Mutational analysis of a nanobody designed against a cyanobacterial HMA domain

An isoleucine at the end of a helix lies at the center of the site examined here, on an HMA domain-containing protein from Cyanobacteriota. All three complementarity-determining regions (CDRs) of the starting nanobody converge on it. Every structure and outcome below is a computational prediction, and none comes from an experiment.

Target sequence: MTLQLTVPKLACSACANTITKAIQSIESTAKVQADPKTKLVSIETQAPETKIKEVIAAIGYPSV

Starting nanobody: EVQLVESGGGLVQPGRSLTLSCAASGFISSSDAMGWYRQAPGKQRELVAAIRDGTIYYADSVKGRFTISRDNAKNSIYLQMNSLRPEDTALYYCAAYVIDDDAINRYWGQGTQVTVSS

In silico complex, binder last:
Amino acid sequence: MTLQLTVPKLACSACANTITKAIQSIESTAKVQADPKTKLVSIETQAPETKIKEVIAAIGYPSV
Amino acid sequence: EVQLVESGGGLVQPGRSLTLSCAASGFISSSDAMGWYRQAPGKQRELVAAIRDGTIYYADSVKGRFTISRDNAKNSIYLQMNSLRPEDTALYYCAAYVIDDDAINRYWGQGTQVTVSS
Repeated sequence: MTLQLTVPKLACSACANTITKAIQSIESTAKVQADPKTKLVSIETQAPETKIKEVIAAIGYPSV
Repeated sequence: EVQLVESGGGLVQPGRSLTLSCAASGFISSSDAMGWYRQAPGKQRELVAAIRDGTIYYADSVKGRFTISRDNAKNSIYLQMNSLRPEDTALYYCAAYVIDDDAINRYWGQGTQVTVSS
């Protein structure tokens, strides 16, 4: 399943890397593309969308 | 390793207030995240509030009623719960996210029970 989230605080590659690590802490095999220019995070995952949104919100990157 | 100890839970009537505390032991810096989750019987654990470097998140169900705060000197976070409702009844867990170059490690406390009932 592919999720697409808008993350307004995604501003740089360091932010993108942190978001990726957070998602992979739930599912290590998740494929994550986080683009600071568009603020879009695309996730190929088997984890529920609510859990993905929760983990990135918890580390300071809430989605809209 | 990080250990988290929650306190402050109890049985209260609807409309009352409680303050939860969570003390962390081990190494946690101000740039690591901490937060509160809750799990009601028969439901999945859900994020309630989180704080990292002054950025704060609240779940919609608690906005305006709950306040998270952090005391870095005491390595602690707090959850002020006002206007409590029966649906807030849950086991409340403290969580920490230790963020390093390679990974994010997540730690959980044992939980403290909050029961809101007349």

In the starting model, binder residues Ala33, Arg52, Tyr97, Ile99 and Ile104 surround this isoleucine, target Ile59. The neighboring target Ala58 meets binder Leu47, Ala50 and Tyr97. The framework makes backbone hydrogen bonds to target Lys51 and Glu54, and CDR3 does the same with target Lys21. All mutations are in the binder, and each mutant is compared with the template, the best design up to that point.

1. Y57H, in CDR2, is predicted to be neutral and is not retained. Histidine rests against target Ala57 as tyrosine does, which suggests that a smaller, more polar ring can serve for this contact.

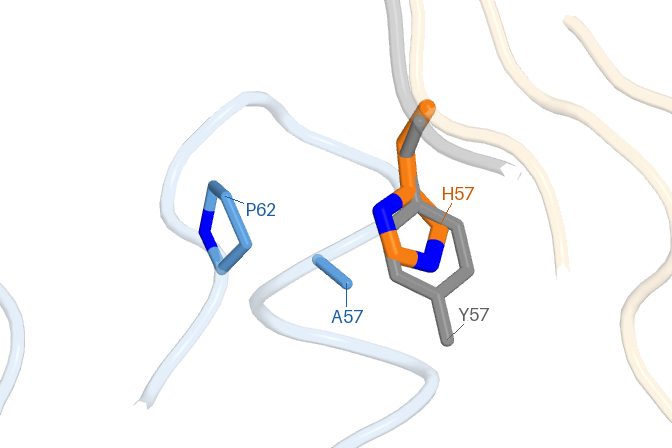
Y57H beside target Ala57 and Pro62, with the old side chain in gray, the new one in orange and target residues in blue. Here and below, any dashes link polar atoms that lie close in one sampled model; the text follows the consensus of the predictions, so the two can differ.

2. Y97H, in CDR3, is neither favored nor disfavored, and the template stands. Tyrosine covers target Val55, Ala58 and Ile59, whereas histidine reaches only Ile59. Binder Leu47 gains a contact with target Ala57, which may offset the smaller footprint.

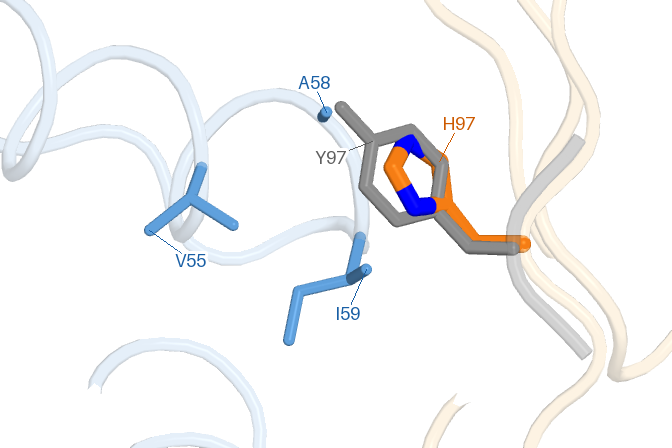
Y97H with target Val55, Ala58 and Ile59.

3. A33S in CDR1, with D101Y and I104V in CDR3, is predicted to be beneficial, and this mutant becomes the template. Ser33 keeps the contact with target Ile59, and its hydroxyl adds a hydrogen bond to the backbone of target Ala58. Binder residue 101 moves its backbone hydrogen bond from target Lys21 to Asn17, against which the tyrosine also lies. Val104 still meets target Lys21 and Ala22 but no longer reaches Ile59, and binder Asp100 loses its bond to Lys21. The new contacts plausibly outweigh the losses, although no single mutation can be credited.

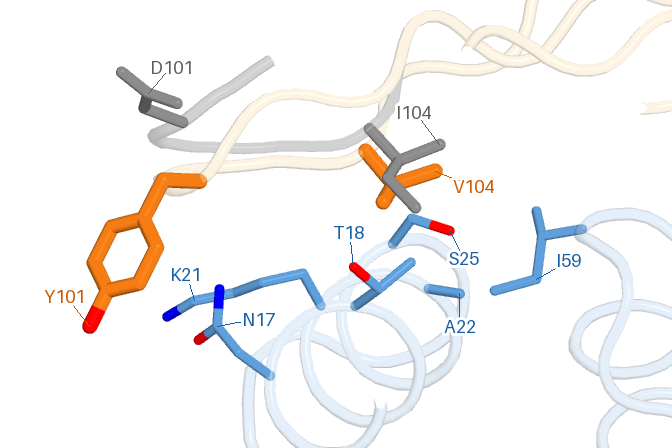
I104V and D101Y with target Asn17, Lys21, Ala22 and Ile59.

4. Y57R is strongly disfavored by the calculation and is discarded. In the template, the tyrosine lies against target Ala57 and Pro62, while the mutant cannot be placed reliably on the target. A flexible, charged side chain is probably a poor substitute for a ring on this nonpolar patch.

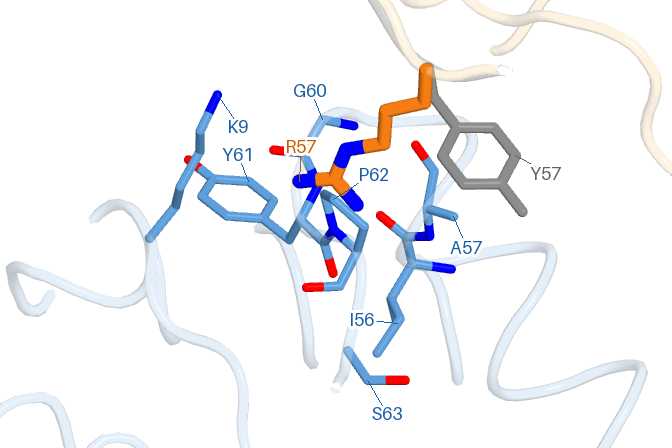
Y57R laid onto the template's pose, near target Lys9, Ala57 and Pro62.

5. T55H, in CDR2, has a neutral predicted effect, so threonine stays. Thr55 hydrogen-bonds to target Lys9 and contacts Gly60, whereas histidine only grazes Lys9. These contacts with the target's loops therefore appear to contribute little.

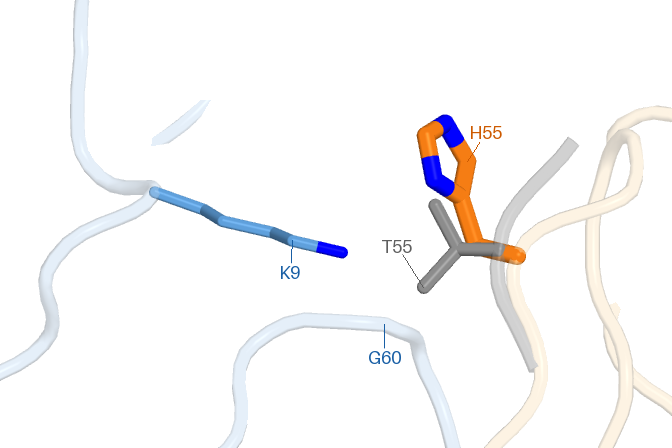
T55H with target Lys9 and Gly60.

6. A50M in CDR2, with D102W and V104A in CDR3, is predicted to be strongly deleterious and is dropped. In the template, Ala50 sits against target Ala58, Asp102 brushes target Lys21, and Val104 covers Lys21 and Ala22. The mutant yields no dependable complex for comparison. Crowding by methionine or tryptophan and lost packing at position 104 are all possible causes.

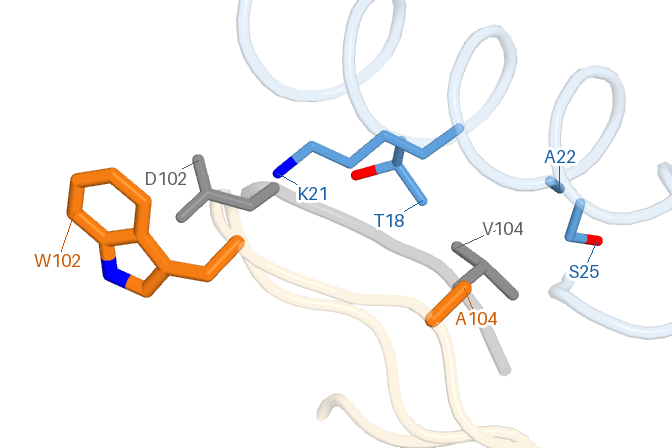
V104A and D102W with target Thr18, Lys21, Ala22 and Ser25.

7. The calculation disfavors A50G, and alanine is kept. The alanine methyl group touches target Ala58, while glycine makes no persistent contact. The cost may come from losing this small hydrophobic contact, from a more flexible backbone, or from both.

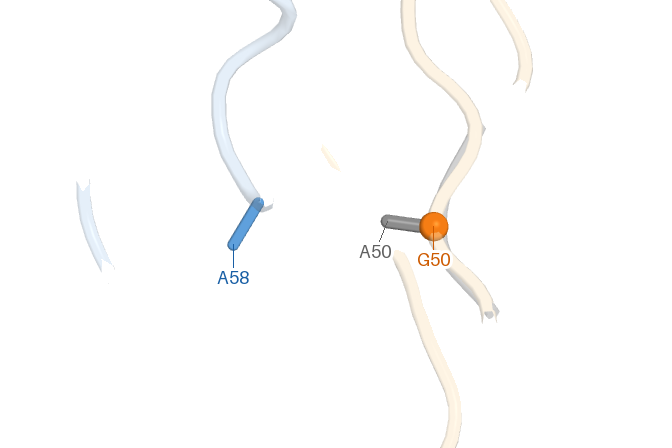
A50G with target Ala58.

8. A50V, Y101N and V104I together are predicted to be deleterious, leaving the template unchanged. Val50 still meets target Ala58 and Ile104 regains target Ile59, but Asn101 loses both the hydrogen bond and the packing with target Asn17. Binder Arg52 shifts from target Ile59 to Gly60 and Tyr61, and binder Arg45 loses its backbone bond to target Lys51. Bulkier side chains may displace neighboring contacts, but the effects of the three mutations cannot be separated.

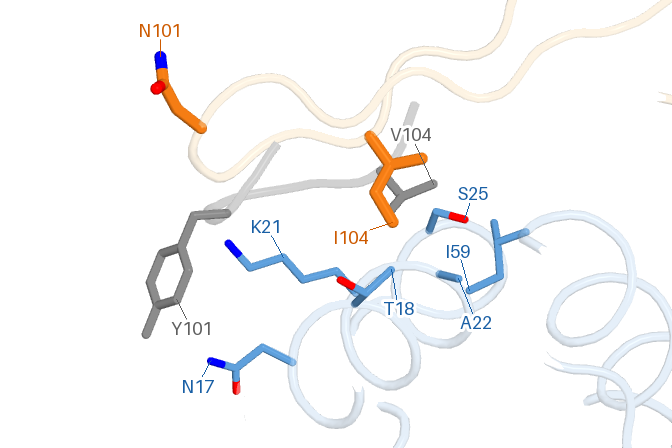
V104I and Y101N with target Asn17, Lys21, Ala22 and Ile59.

9. I56P, in CDR2, is favored by the calculation and enters the template. Neither isoleucine nor proline makes a lasting contact with the target, so the contacts do not explain the gain. Proline restricts the backbone and might steady the segment that carries binder Arg52 and Tyr57.

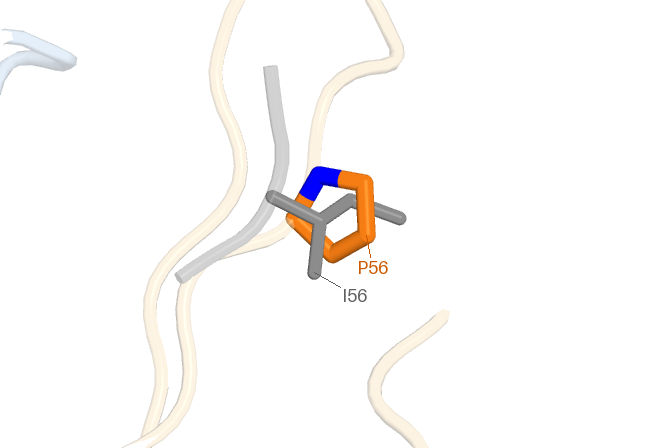
I56P, with no target residue close enough to be drawn.

10. S33R is predicted to be strongly deleterious and is rejected. Serine fits against target Ile59 and bonds to the backbone of Ala58, whereas with arginine the model finds no convincing arrangement of the two chains. Alanine and serine are both accommodated here, so a long side chain probably lacks room.

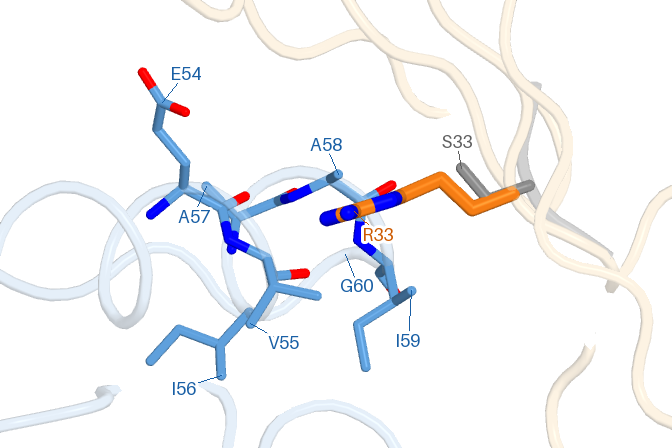
S33R laid onto the template's pose, near target Ala57, Ala58, Ile59 and Gly60.

11. Y57I, combined with the CDR3 mutations V104E and R106V, is strongly disfavored and is not carried forward. The nanobody adopts a different pose. Its residue 57 now meets target Ala57 and Ala58 instead of Ala57 and Pro62. Glu104 lies against target Asn17, Thr18 and Lys21 and leaves Ala22, while residue 106 trades a glancing contact with target Ile26 for packing against Lys21. A carboxylate may be poorly suited to the nonpolar spot that valine occupies, although either accompanying mutation could also drive the rearrangement.

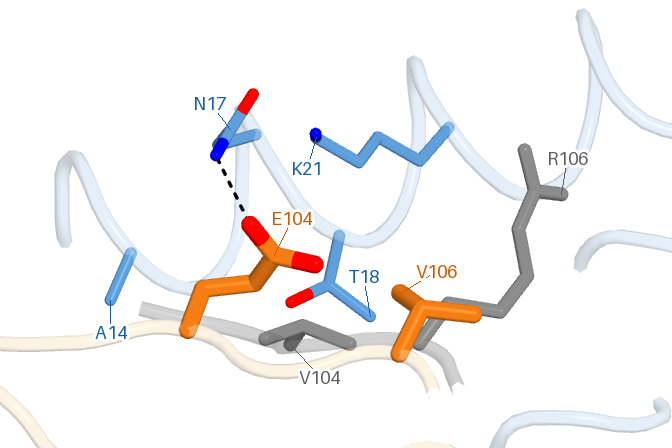
V104E and R106V with target Ala14, Asn17, Thr18 and Lys21, with the template binder laid onto the new pose.

12. V104F is deleterious in the prediction, and valine remains. Phenylalanine keeps target Lys21 and Ala22 and extends to Ser25 and Ile59, while binder Ile99 gains target Thr18. However, binder Tyr101 loses its hydrogen bond and packing with target Asn17, and binder Tyr97 leaves target Val55. The large ring seems to win local contacts at the expense of the fit elsewhere in CDR3.

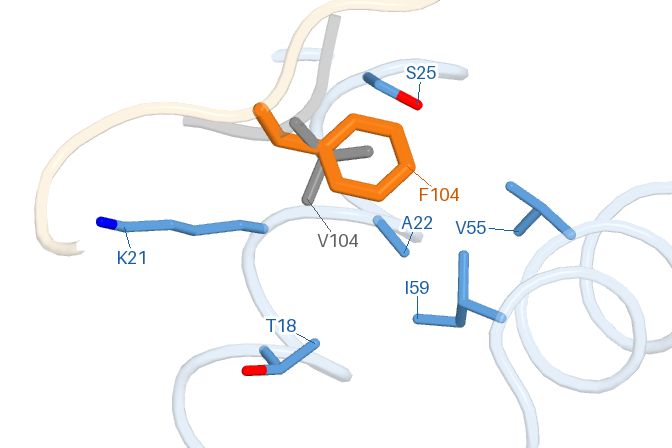
V104F with target Lys21, Ala22, Ser25 and Ile59.

13. The calculation strongly disfavors R52S, in CDR2, so arginine is retained. Serine still hydrogen-bonds to the backbone of target Ile59 but no longer packs against that residue. Packing is also lost between binder Tyr97 and target Val55, and between binder Tyr101 and target Asn17. The hydrogen bond alone appears insufficient, and arginine's long aliphatic stem probably matters as a cover for the isoleucine.

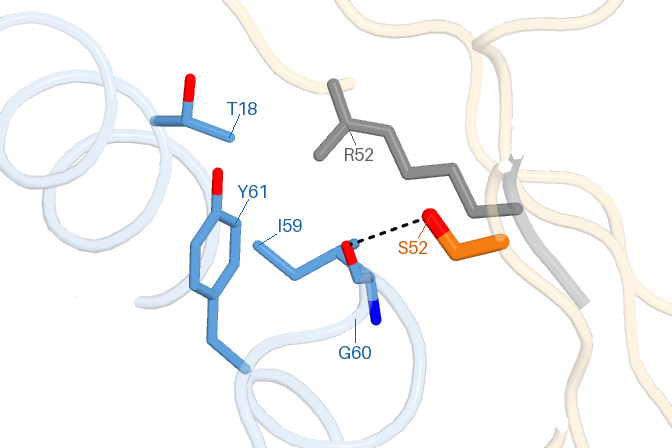
R52S with target Thr18, Ile59, Gly60 and Tyr61.

14. S33W, Y101T and D102Y are jointly predicted to be strongly deleterious and are set aside. In the template, these positions respectively engage target Ala58 and Ile59, hold Asn17 and skim Lys21. The mutant's placement is too uncertain for contacts to be assigned. Tryptophan at position 33 would fit the crowding inferred from S33R, but it is not tested alone.

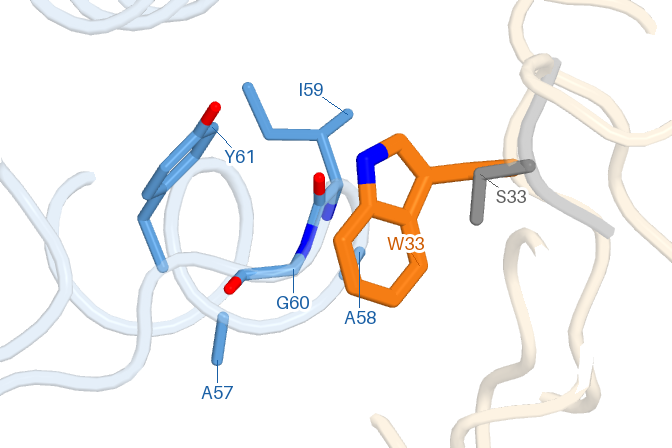
S33W laid onto the template's pose, near target Ala58, Ile59 and Gly60.

15. Y97F is predicted to be beneficial and joins the template. Without its hydroxyl, the ring keeps target Ala58 and Ile59 and gives up Val55. Binder Arg106 now lies against target Ser25 and hydrogen-bonds to both its backbone and its side chain. A wholly nonpolar ring may suit this hydrophobic patch better than tyrosine or histidine, and part of the gain may come indirectly through Arg106.

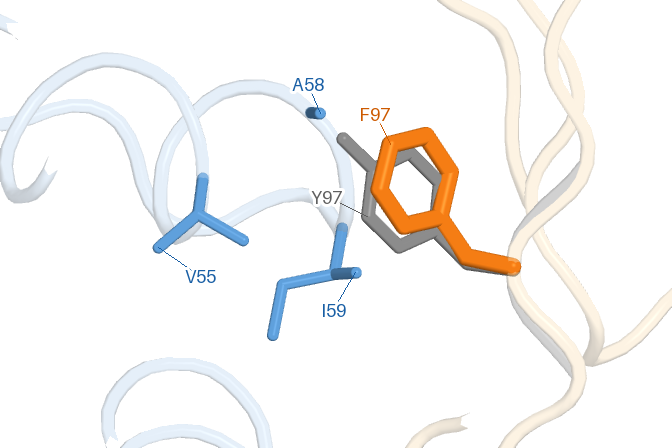
Y97F with target Val55, Ala58 and Ile59.

16. Y101F is neutral in the calculation, and tyrosine stays. Phenylalanine preserves both the backbone hydrogen bond and the packing with target Asn17, suggesting that neither needs the hydroxyl.

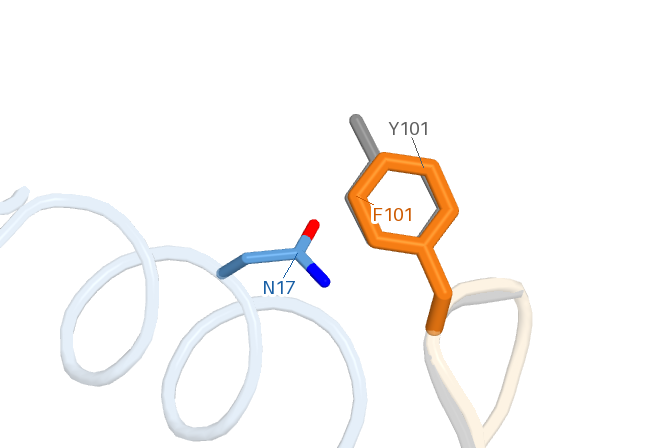
Y101F with target Asn17.

The best design overall is mutant 15, which carries A33S, I56P, Y97F, D101Y and I104V. The calculation strongly favors it over the starting nanobody and models its interface with confidence.

Final nanobody: EVQLVESGGGLVQPGRSLTLSCAASGFISSSDSMGWYRQAPGKQRELVAAIRDGTPYYADSVKGRFTISRDNAKNSIYLQMNSLRPEDTALYYCAAFVIDYDAVNRYWGQGTQVTVSS

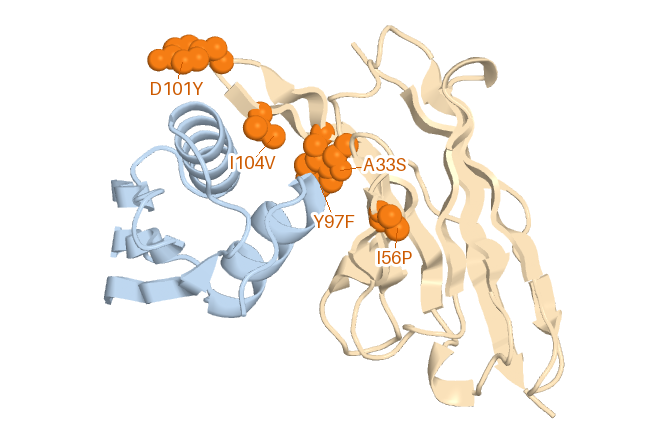
The final complex, with the target in pale blue, the binder in pale orange and side chains that differ from the start as orange spheres.

The predictions favor a binder that closely encloses target Ala58 and Ile59. This calls for small side chains at binder positions 33 and 50: serine, which can bond to the target backbone, and alanine, which supplies a methyl contact. Binder Arg52 provides both a hydrogen bond and packing, and phenylalanine is the preferred ring at position 97. Binder Ile99 and the framework residues Arg45 and Leu47 also contribute contacts, although no mutant tests them.

Around this core, the favored designs place a ring at binder position 57 against target Ala57 and Pro62, tyrosine or phenylalanine at 101 against target Asn17, valine at 104 against target Lys21 and Ala22, and arginine at 106 against target Ser25. Proline is favored at binder position 56 despite making no steady contact.

Single mutants argue against arginine at binder positions 33 and 57, glycine at 50, serine at 52 and phenylalanine at 104. Tryptophan at 33, larger residues at 50, aromatics at 102 and glutamate at 104 appear only in disfavored combinations, so the evidence against them is weaker. In general, the predictions favor side chains that fit the available space and leave neighboring contacts in place.